# A nanobody against a Bacillaceae DUF2624 domain-containing protein

The surface this nanobody covers is mostly helical and brings together stretches from both ends of the target, a DUF2624 domain-containing protein from Bacillaceae. Leucines and tyrosines lie among glutamines and a few charged residues.

Target sequence, possibly one domain of the protein: MLKHLIRTRLYASTPAEIVKYGRQYGIHITKEQAAELLKFIKKESIDPFSKQDRSKTYSYVEQNIGQREAKQADQLLNQLVKQYNLDHLL

Starting nanobody: QLQLVESGGGLVQAGGSLRLSCTASGSLILMGWFRQGPGKEREFVAVIFIGLGITYYVDSVKGRFTISRDNAKNTLYLQMNSLKSEDTAVYYCAARRVRNLRLTRYWGKGTRVTVSS

Predicted structure:
């Protein structure tokens, strides 16, 4: 299932890759912030396709990185989730 | 604004191969292929996630078709091997762009593939 592939890729990501992905979408965080975010994701078993888990992640990013970054990430994730829910997909 | 230009379609014998191409540029997150056979609805064939490198295929083409992208040339490919008559269709390139945190979908005009027995 495509959702499983995406979760697996997220959990295998390095902090440097997280910085790179963020930059592609105009979201700028340090490698240290990315490392802590990845630790949070793994500790909380975040499912990016869960609305509740996206809300937890929003709060984490807002408190530990910044409000702008949290709003940007939330907006992007919501659009991507809608895209995968339409799955036949493009 | 964004134009997708397909090429590579044609007539081919069953068991043969074709490679489709689609040129597009911009801040793309997804590219893929759809097809519409005679008397059928348009159906998903394959997708590639730009950057992540994840690929995904409809079961009927898995193992026979390979989607890939040359990032330097902004070109999407679909390598089609072991072609069957049921692969006869108009093949459409599709893409999703991110601009101002908005996803927009674009379609090409299609390229015809005919597989003869």
């Amino acid at each position: 299932m495509l959702k499983h592939l995406i979760r697996t890729r997220l959990y295998a990501s390095t902090p440097a890759e997280i910085v790179k992905y963020g930059r592609q979408y105009g979201i700028h965080i340090t490698k240290e912030q990315a490392a802590e975010l990845l630790k949070f994701i793994k500790k909380e078993s975040i499912d990016p396709f869960s609305k509740q888990d996206r809300s937890k992640t929003y709060s984490y990013v807002e408190q530990n990185i910044g409000q702008r970054e949290a709003k940007q990430a939330d907006q992007l994730l919501n659009q991507l989730v809608k895209q995968y829910n339409l799955d036949h997909l493009l | 604004q964004l134009q997708l230009v397909e090429s590579g379609g044609g007539l081919v014998q069953a068991g043969g191969s074709l490679r489709l191409s689609c040129t597009a540029s911009g801040s793309l997150i997804l590219m893929g292929w759809f097809r519409q056979g005679p008397g059928k609805e348009r159906e998903f064939v394959a997708v590639i996630f730009i950057g992540l490198g994840i690929t995904y295929y409809v079961d009927s083409v898995k193992g026979r078709f390979t989607i890939s992208r040359d990032n330097a040339k902004n070109t999407l490919y679909l390598q089609m091997n072991s072609l069957k008559s049921e692969d006869t269709a108009v093949y459409y390139c599709a893409a999703r762009r991110v601009r101002n945190l908005r996803l927009t979908r674009y379609w090409g005009k299609g390229t015809r593939v005919t597989v003869s027995s």

Residues are numbered sequentially along each chain, without an antibody numbering scheme. All structures and binding changes here come from computer prediction, with nothing measured in the lab.

Every mutation is in the binder. Each design is made from and compared with the baseline, the best design so far, and its mutations carry forward only if it becomes the new baseline.

## 1. I29N/Y56R/R96E

What happens when two hydrophobic side chains become polar and a charge is reversed?

Predicted binding is weaker. In the baseline, binder I29, Y56 and R96 rest against target Y25, L2 and Q83, respectively. The variant cannot be placed reliably, so its contacts are unknown. Lost hydrophobic packing is plausible, but no single mutation can be blamed.

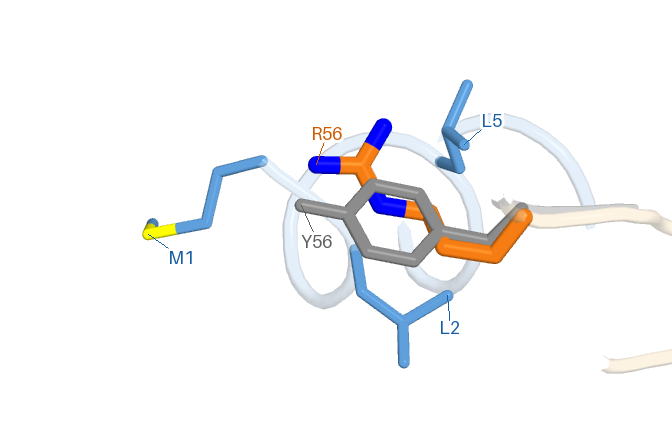
Y56R overlaid on the baseline pose near target M1, L2 and L5, with the old side chain gray, the new one orange and target residues blue. These views use one predicted model apiece and draw its polar contacts as dashes; the text goes by what most predictions agree on, which may be fewer bonds.

## 2. L30S/F49L/R105L

How does the binder fare with a smaller side chain in each of its three binding loops?

Computed binding goes up sharply, and this design becomes the baseline. Binder position 49 trades target L2 and Y84 for I6. Position 30 leaves target Q83, position 105 loses its hydrogen bond to the backbone of target L90, and both now only graze L90.

Elsewhere, binder V47, Y56 and L103 gain contacts with target L89, M1 and L76, respectively. Smaller residues may let the surfaces settle together, though the three mutations share the credit.

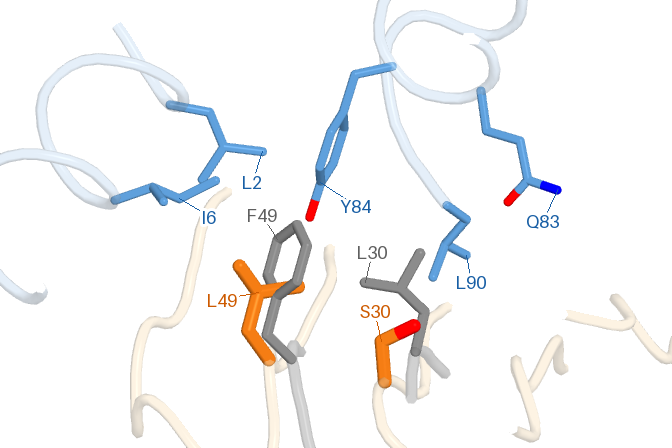
F49L and L30S with target L2, I6, Q83, Y84 and L90.

## 3. Y56S

What does serine do in place of the tyrosine at the second loop's edge?

The modelled interaction gets weaker. Tyrosine covers target M1, L2 and L89, whereas serine just brushes L2. Binder L52 also loses its backbone hydrogen bond to target R9. This hydrophobic patch seems to need a broad side chain.

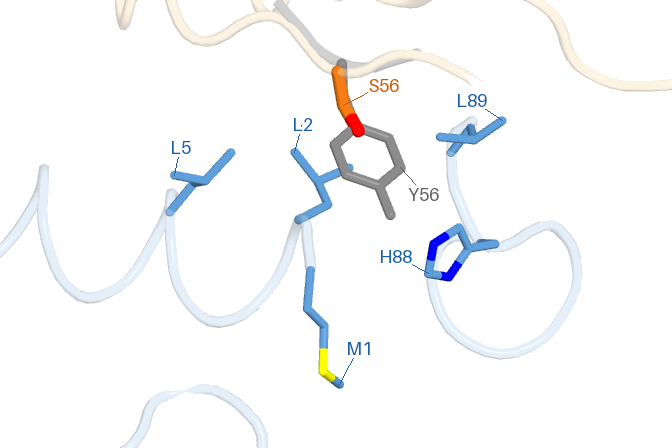
Y56S with target M1, L2, L5, H88 and L89.

## 4. G51V/R96G/L105Y

What if the second loop loses a glycine while the third gains a glycine and a tyrosine?

Predicted binding is much weaker, with no dependable arrangement of the complex. Binder G51 and L105 have only marginal baseline contacts, but R96 lies against target Q83 and L90 and hydrogen-bonds to both. Losing that arginine may matter, although the mutations are not separated.

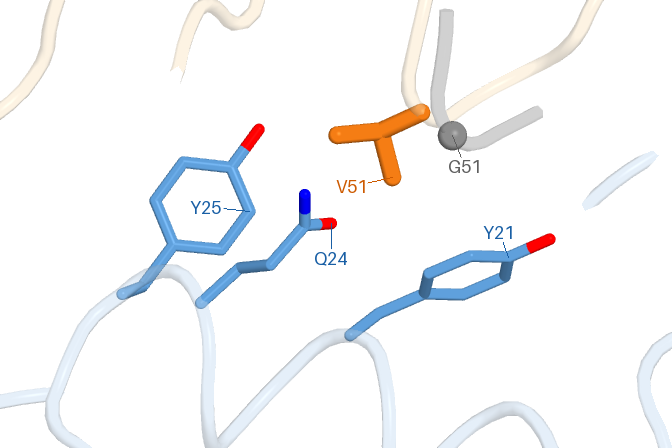
G51V with target Y21, Q24 and Y25.

## 5. L49Y/G51D/T55H

How does the second loop respond to tyrosine, aspartate and histidine?

Computed binding goes down. Binder D51 packs against target Y21 and forms hydrogen bonds to Y21 and Q24. However, position 49 switches from target I6 to L2, binder H55 finds no lasting partner, and binder L101 loses target L76. The added hydrogen bonds apparently fail to offset the altered packing.

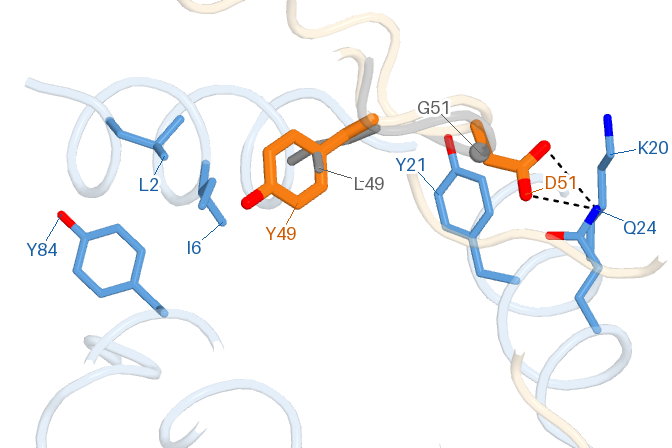
L49Y and G51D with target L2, I6, K20, Y21, Q24 and Y84.

## 6. L101H

What follows when a third-loop leucine becomes histidine?

The design is predicted to bind more weakly. Leucine lies along target Q72, Q75 and L76. Histidine instead meets target G26 and Q72, hydrogen-bonding to Q72 and keeping the backbone bond to Q79 but losing the one to Q75. Binder R96 gains a salt bridge to target D87, while binder V47 loses target L89. A polar ring probably suits this stretch of helix less well.

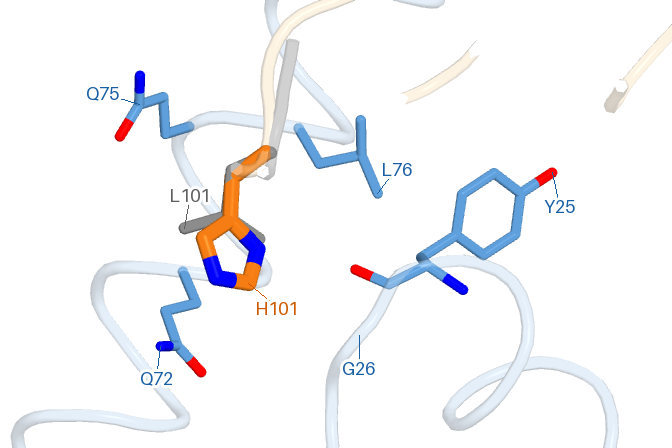
L101H with target Y25, G26, Q72, Q75 and L76.

## 7. I54P

What is the effect of proline at this second-loop position?

The predicted effect is strongly negative. Isoleucine nestles against target L5, I6 and R9, and the proline variant has no reliable placement. Proline offers less reach, restricts the backbone and removes an amide hydrogen, so both packing and loop shape may suffer.

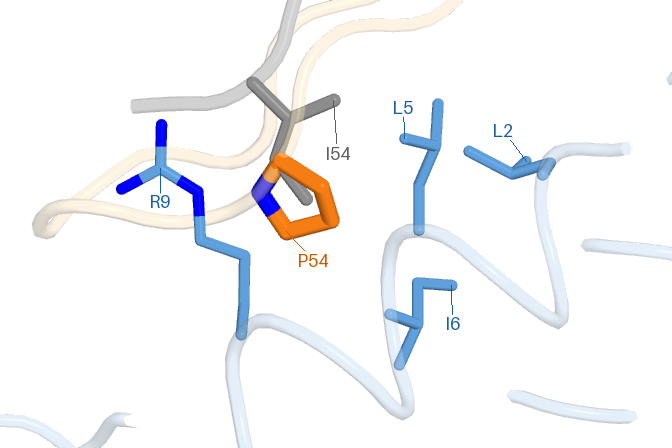
I54P with target L2, L5, I6 and R9.

## 8. I29H/S30F/V47L

What comes of two rings in the first loop and a longer framework side chain?

The modelled interaction gets much weaker. In the baseline, binder I29 meets target Y25, binder S30 skims target L90, and binder V47 sits against target L89 and L90. Added bulk could crowd these sites, but the variant's position is too uncertain to tell.

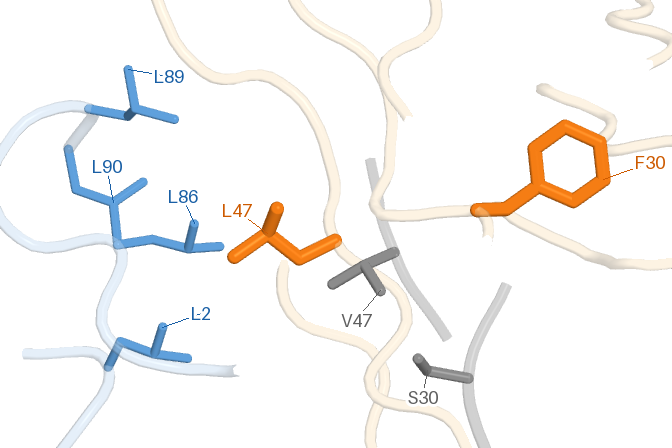
V47L and S30F with target L2, L86, L89 and L90.

## 9. R102F

How does exchanging a third-loop arginine for phenylalanine turn out?

Computed binding goes down steeply, and no convincing complex emerges. The arginine makes only glancing contact with target Q79, so direct contacts do not explain the loss. The loop may depend on a polar or flexible residue here.

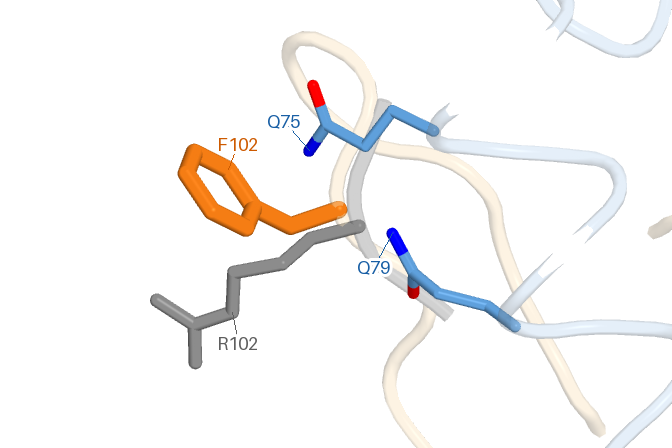
R102F with target Q75 and Q79.

## 10. G32Y

What happens when tyrosine replaces the glycine just after the first loop?

Predicted binding is far weaker. Glycine scarcely reaches target L90, whereas tyrosine presses against target L86 and L89, and the binder shifts. Its I29 moves from target Y25 to Q83 and Y84, and its F44 gains target L90, while its V47 and L52 lose their packing with target L89 and R9, respectively. The ring seems to push the interface out of register.

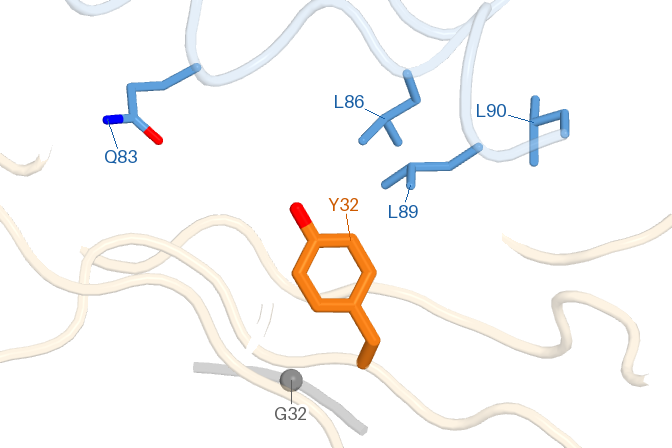
G32Y with target Q83, L86, L89 and L90.

## 11. L103A

What does trimming this third-loop leucine to alanine do?

Predicted binding is about the same, and the baseline stays. Alanine gives up packing against target L76, Q79 and L80, but keeps the backbone hydrogen bond to Q79 and adds one to Q83. Binder V98 replaces L101 against target L76, and binder R96 gains a salt bridge to target D87. These adjustments may balance the loss.

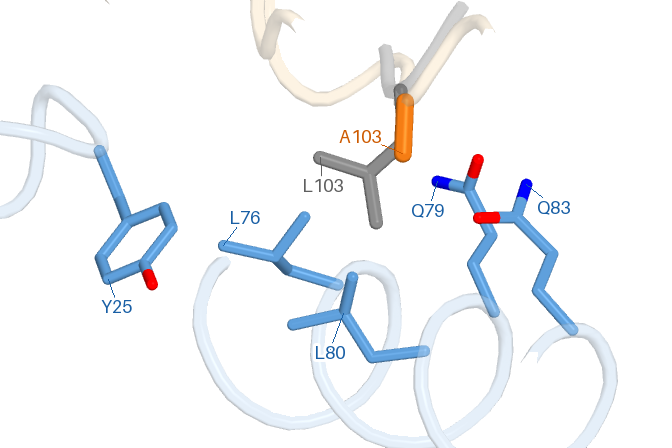
L103A with target Y25, L76, Q79, L80 and Q83.

## 12. R102K

How does lysine compare with arginine in the third loop?

Computed binding is essentially unchanged, so arginine is retained. Both side chains only skim target Q79, and binder R96 again gains the salt bridge to target D87. Set beside R102F, this suggests that a flexible, positively charged residue suits the position.

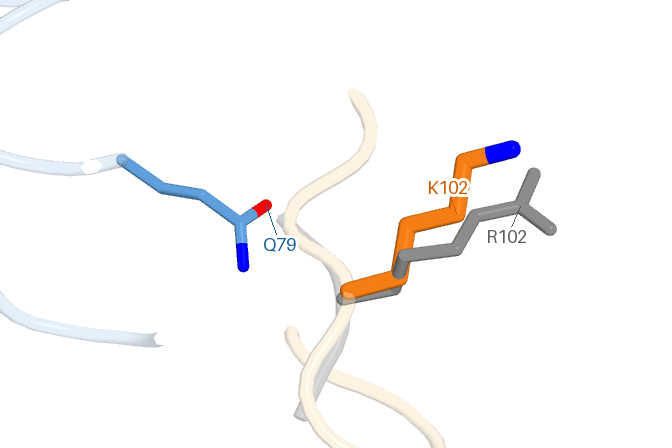
R102K with target Q79.

## 13. S30R/G32R/L49I

What results from two arginines around the first loop and a leucine isomer in the second?

The design is predicted to bind far more weakly and has no trustworthy pose. In the baseline, the small binder residues S30 and G32 lie near target L90, and binder L49 contacts target I6. Crowding at position 32 would agree with G32Y, but the other mutations may contribute.

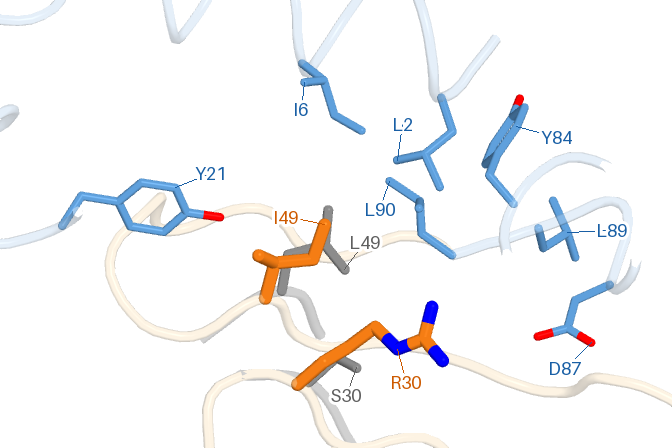
L49I and S30R with target L2, I6, Y21, Y84, D87, L89 and L90.

## 14. I29V/R96L/L101G

What if three side chains in the first and third loops are shortened?

The predicted effect is large and negative. The original residues engage target Y25 (from I29), Q83 and L90 (from R96), and Q72, Q75 and L76 (from L101). The new contacts cannot be resolved. Thinning several contact sites at once is a likely cause, with each mutation's share unknown.

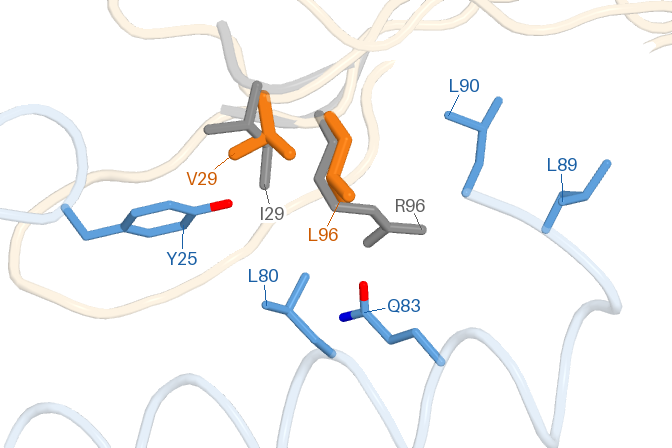
R96L and I29V overlaid on the baseline pose, with target Y25, L80, Q83, L89 and L90.

## 15. L52I/T55P/L103F

How do isoleucine and proline in the second loop combine with phenylalanine in the third?

The modelled interaction gets far weaker, leaving the binder's placement uncertain. Baseline L52 fits against target I6, R9 and Y21, baseline T55 grazes target L5, and baseline L103 meets target L76, Q79 and L80. Changed branching, a constrained backbone or an oversized ring could each be responsible.

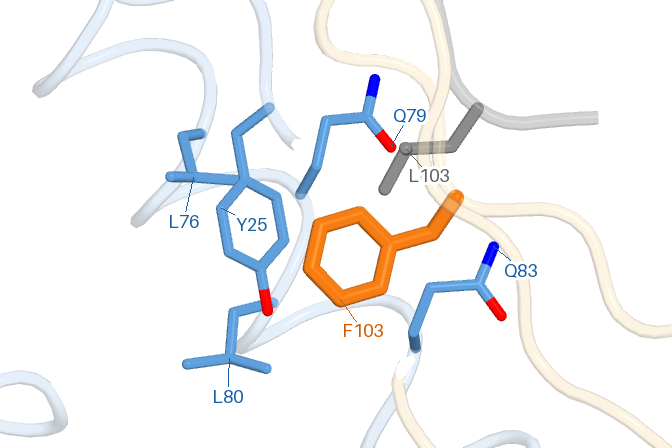
L103F with target Y25, L76, Q79, L80 and Q83.

## 16. I29L/Y56S/R102Q

What happens when Y56S is joined by an isomer swap and the removal of a charge?

Computed binding goes down a long way, and the new contacts cannot be trusted. The tyrosine covering target M1, L2 and L89 is gone. Since the drop exceeds that of Y56S alone, reshaping the contact with target Y25, neutralizing binder position 102, or both probably add to the cost.

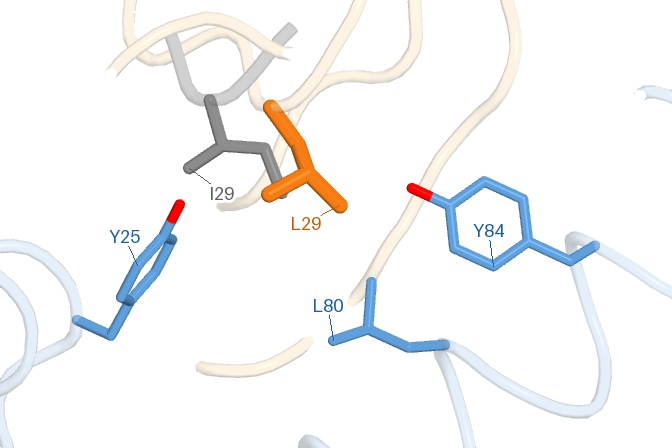
I29L with target Y25, L80 and Y84.

## 17. L103I

What does changing this third-loop leucine to isoleucine do?

Predicted binding is much stronger, making this the new baseline. Isoleucine keeps the contacts with target L76, Q79 and L80 and adds both packing and a backbone hydrogen bond with Q83. Binder F34, Y56 and R96 gain target D87, L5 and Y84, respectively. Binder V47 loses target L89, and binder R96 gives up its packing with target Q83 and its bond to target L90.

Alanine also makes the backbone bond to target Q83 without a predicted gain. Isoleucine's advantage may be that it allows this bond while still covering the hydrophobic surface.

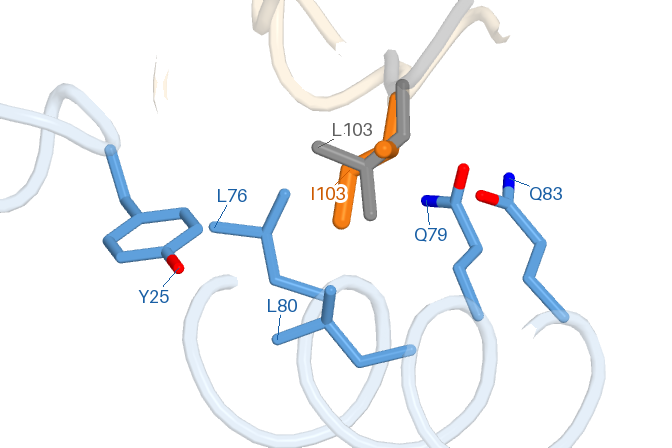
L103I with target Y25, L76, Q79, L80 and Q83.

## 18. R96L

How does leucine fare in place of the arginine near the third loop's start?

The design is predicted to bind much more weakly. Arginine hydrogen-bonds to target Q83, leans on Y84 and forms a salt bridge with D87. The variant cannot be positioned with confidence. Leucine's side chain can supply neither polar interaction, which probably explains the loss.

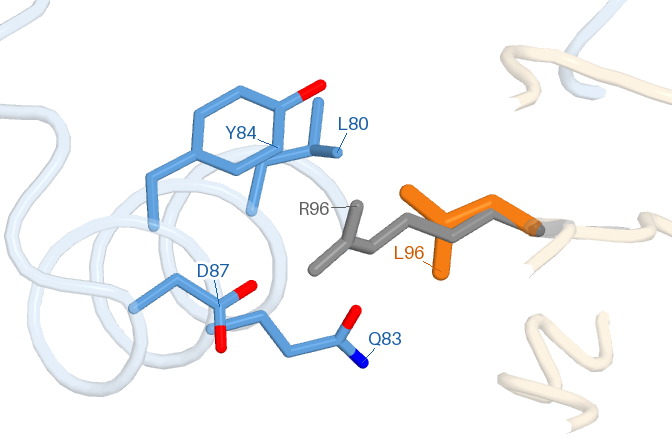
R96L overlaid on the baseline pose, with target L80, Q83, Y84 and D87.

## What this target wants from a binder

Design 17 is the best overall. It carries L30S/F49L/L103I/R105L and is predicted to bind far more tightly than the start, with a confidently modelled interface.

Final sequence: QLQLVESGGGLVQAGGSLRLSCTASGSLISMGWFRQGPGKEREFVAVILIGLGITYYVDSVKGRFTISRDNAKNTLYLQMNSLKSEDTAVYYCAARRVRNLRITLYWGKGTRVTVSS

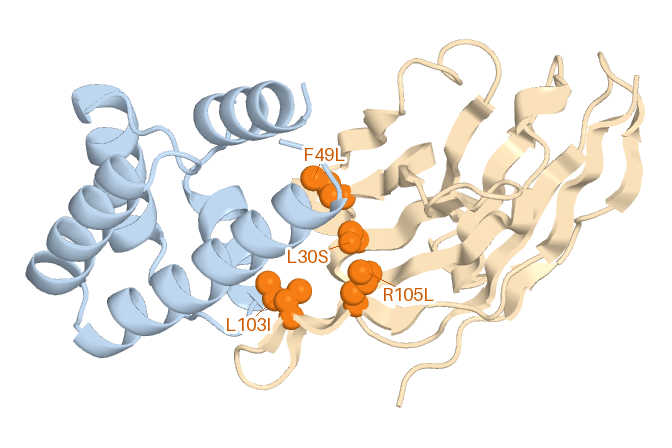
The whole final complex, with the target pale blue, the binder pale orange and side chains that differ from the start as orange spheres.

The predictions favor hydrophobic coverage of the target's N-terminal region. Binder L49, L52 and I54 supply aliphatic side chains to the patch formed by target L5, I6, R9 and Y21, while the ring of binder Y56 spans target M1, L2, L5 and L89. Binder I29 and V98 both rest on target Y25.

Along the target's C-terminal stretch, they favor leucine at binder position 101 and isoleucine at 103, which together combine packing with backbone hydrogen bonds to target Q75, Q79 and Q83. Arginine is preferred at binder position 96, facing target Q83, Y84 and D87, and either arginine or lysine serves at binder position 102.

The predictions argue against bulk at binder position 32, proline at 54, a small residue at 56, leucine at 96, histidine at 101 and phenylalanine at 102. Extra hydrogen bonds or salt bridges do not reliably raise computed binding, and they appear most useful when the hydrophobic fit is preserved.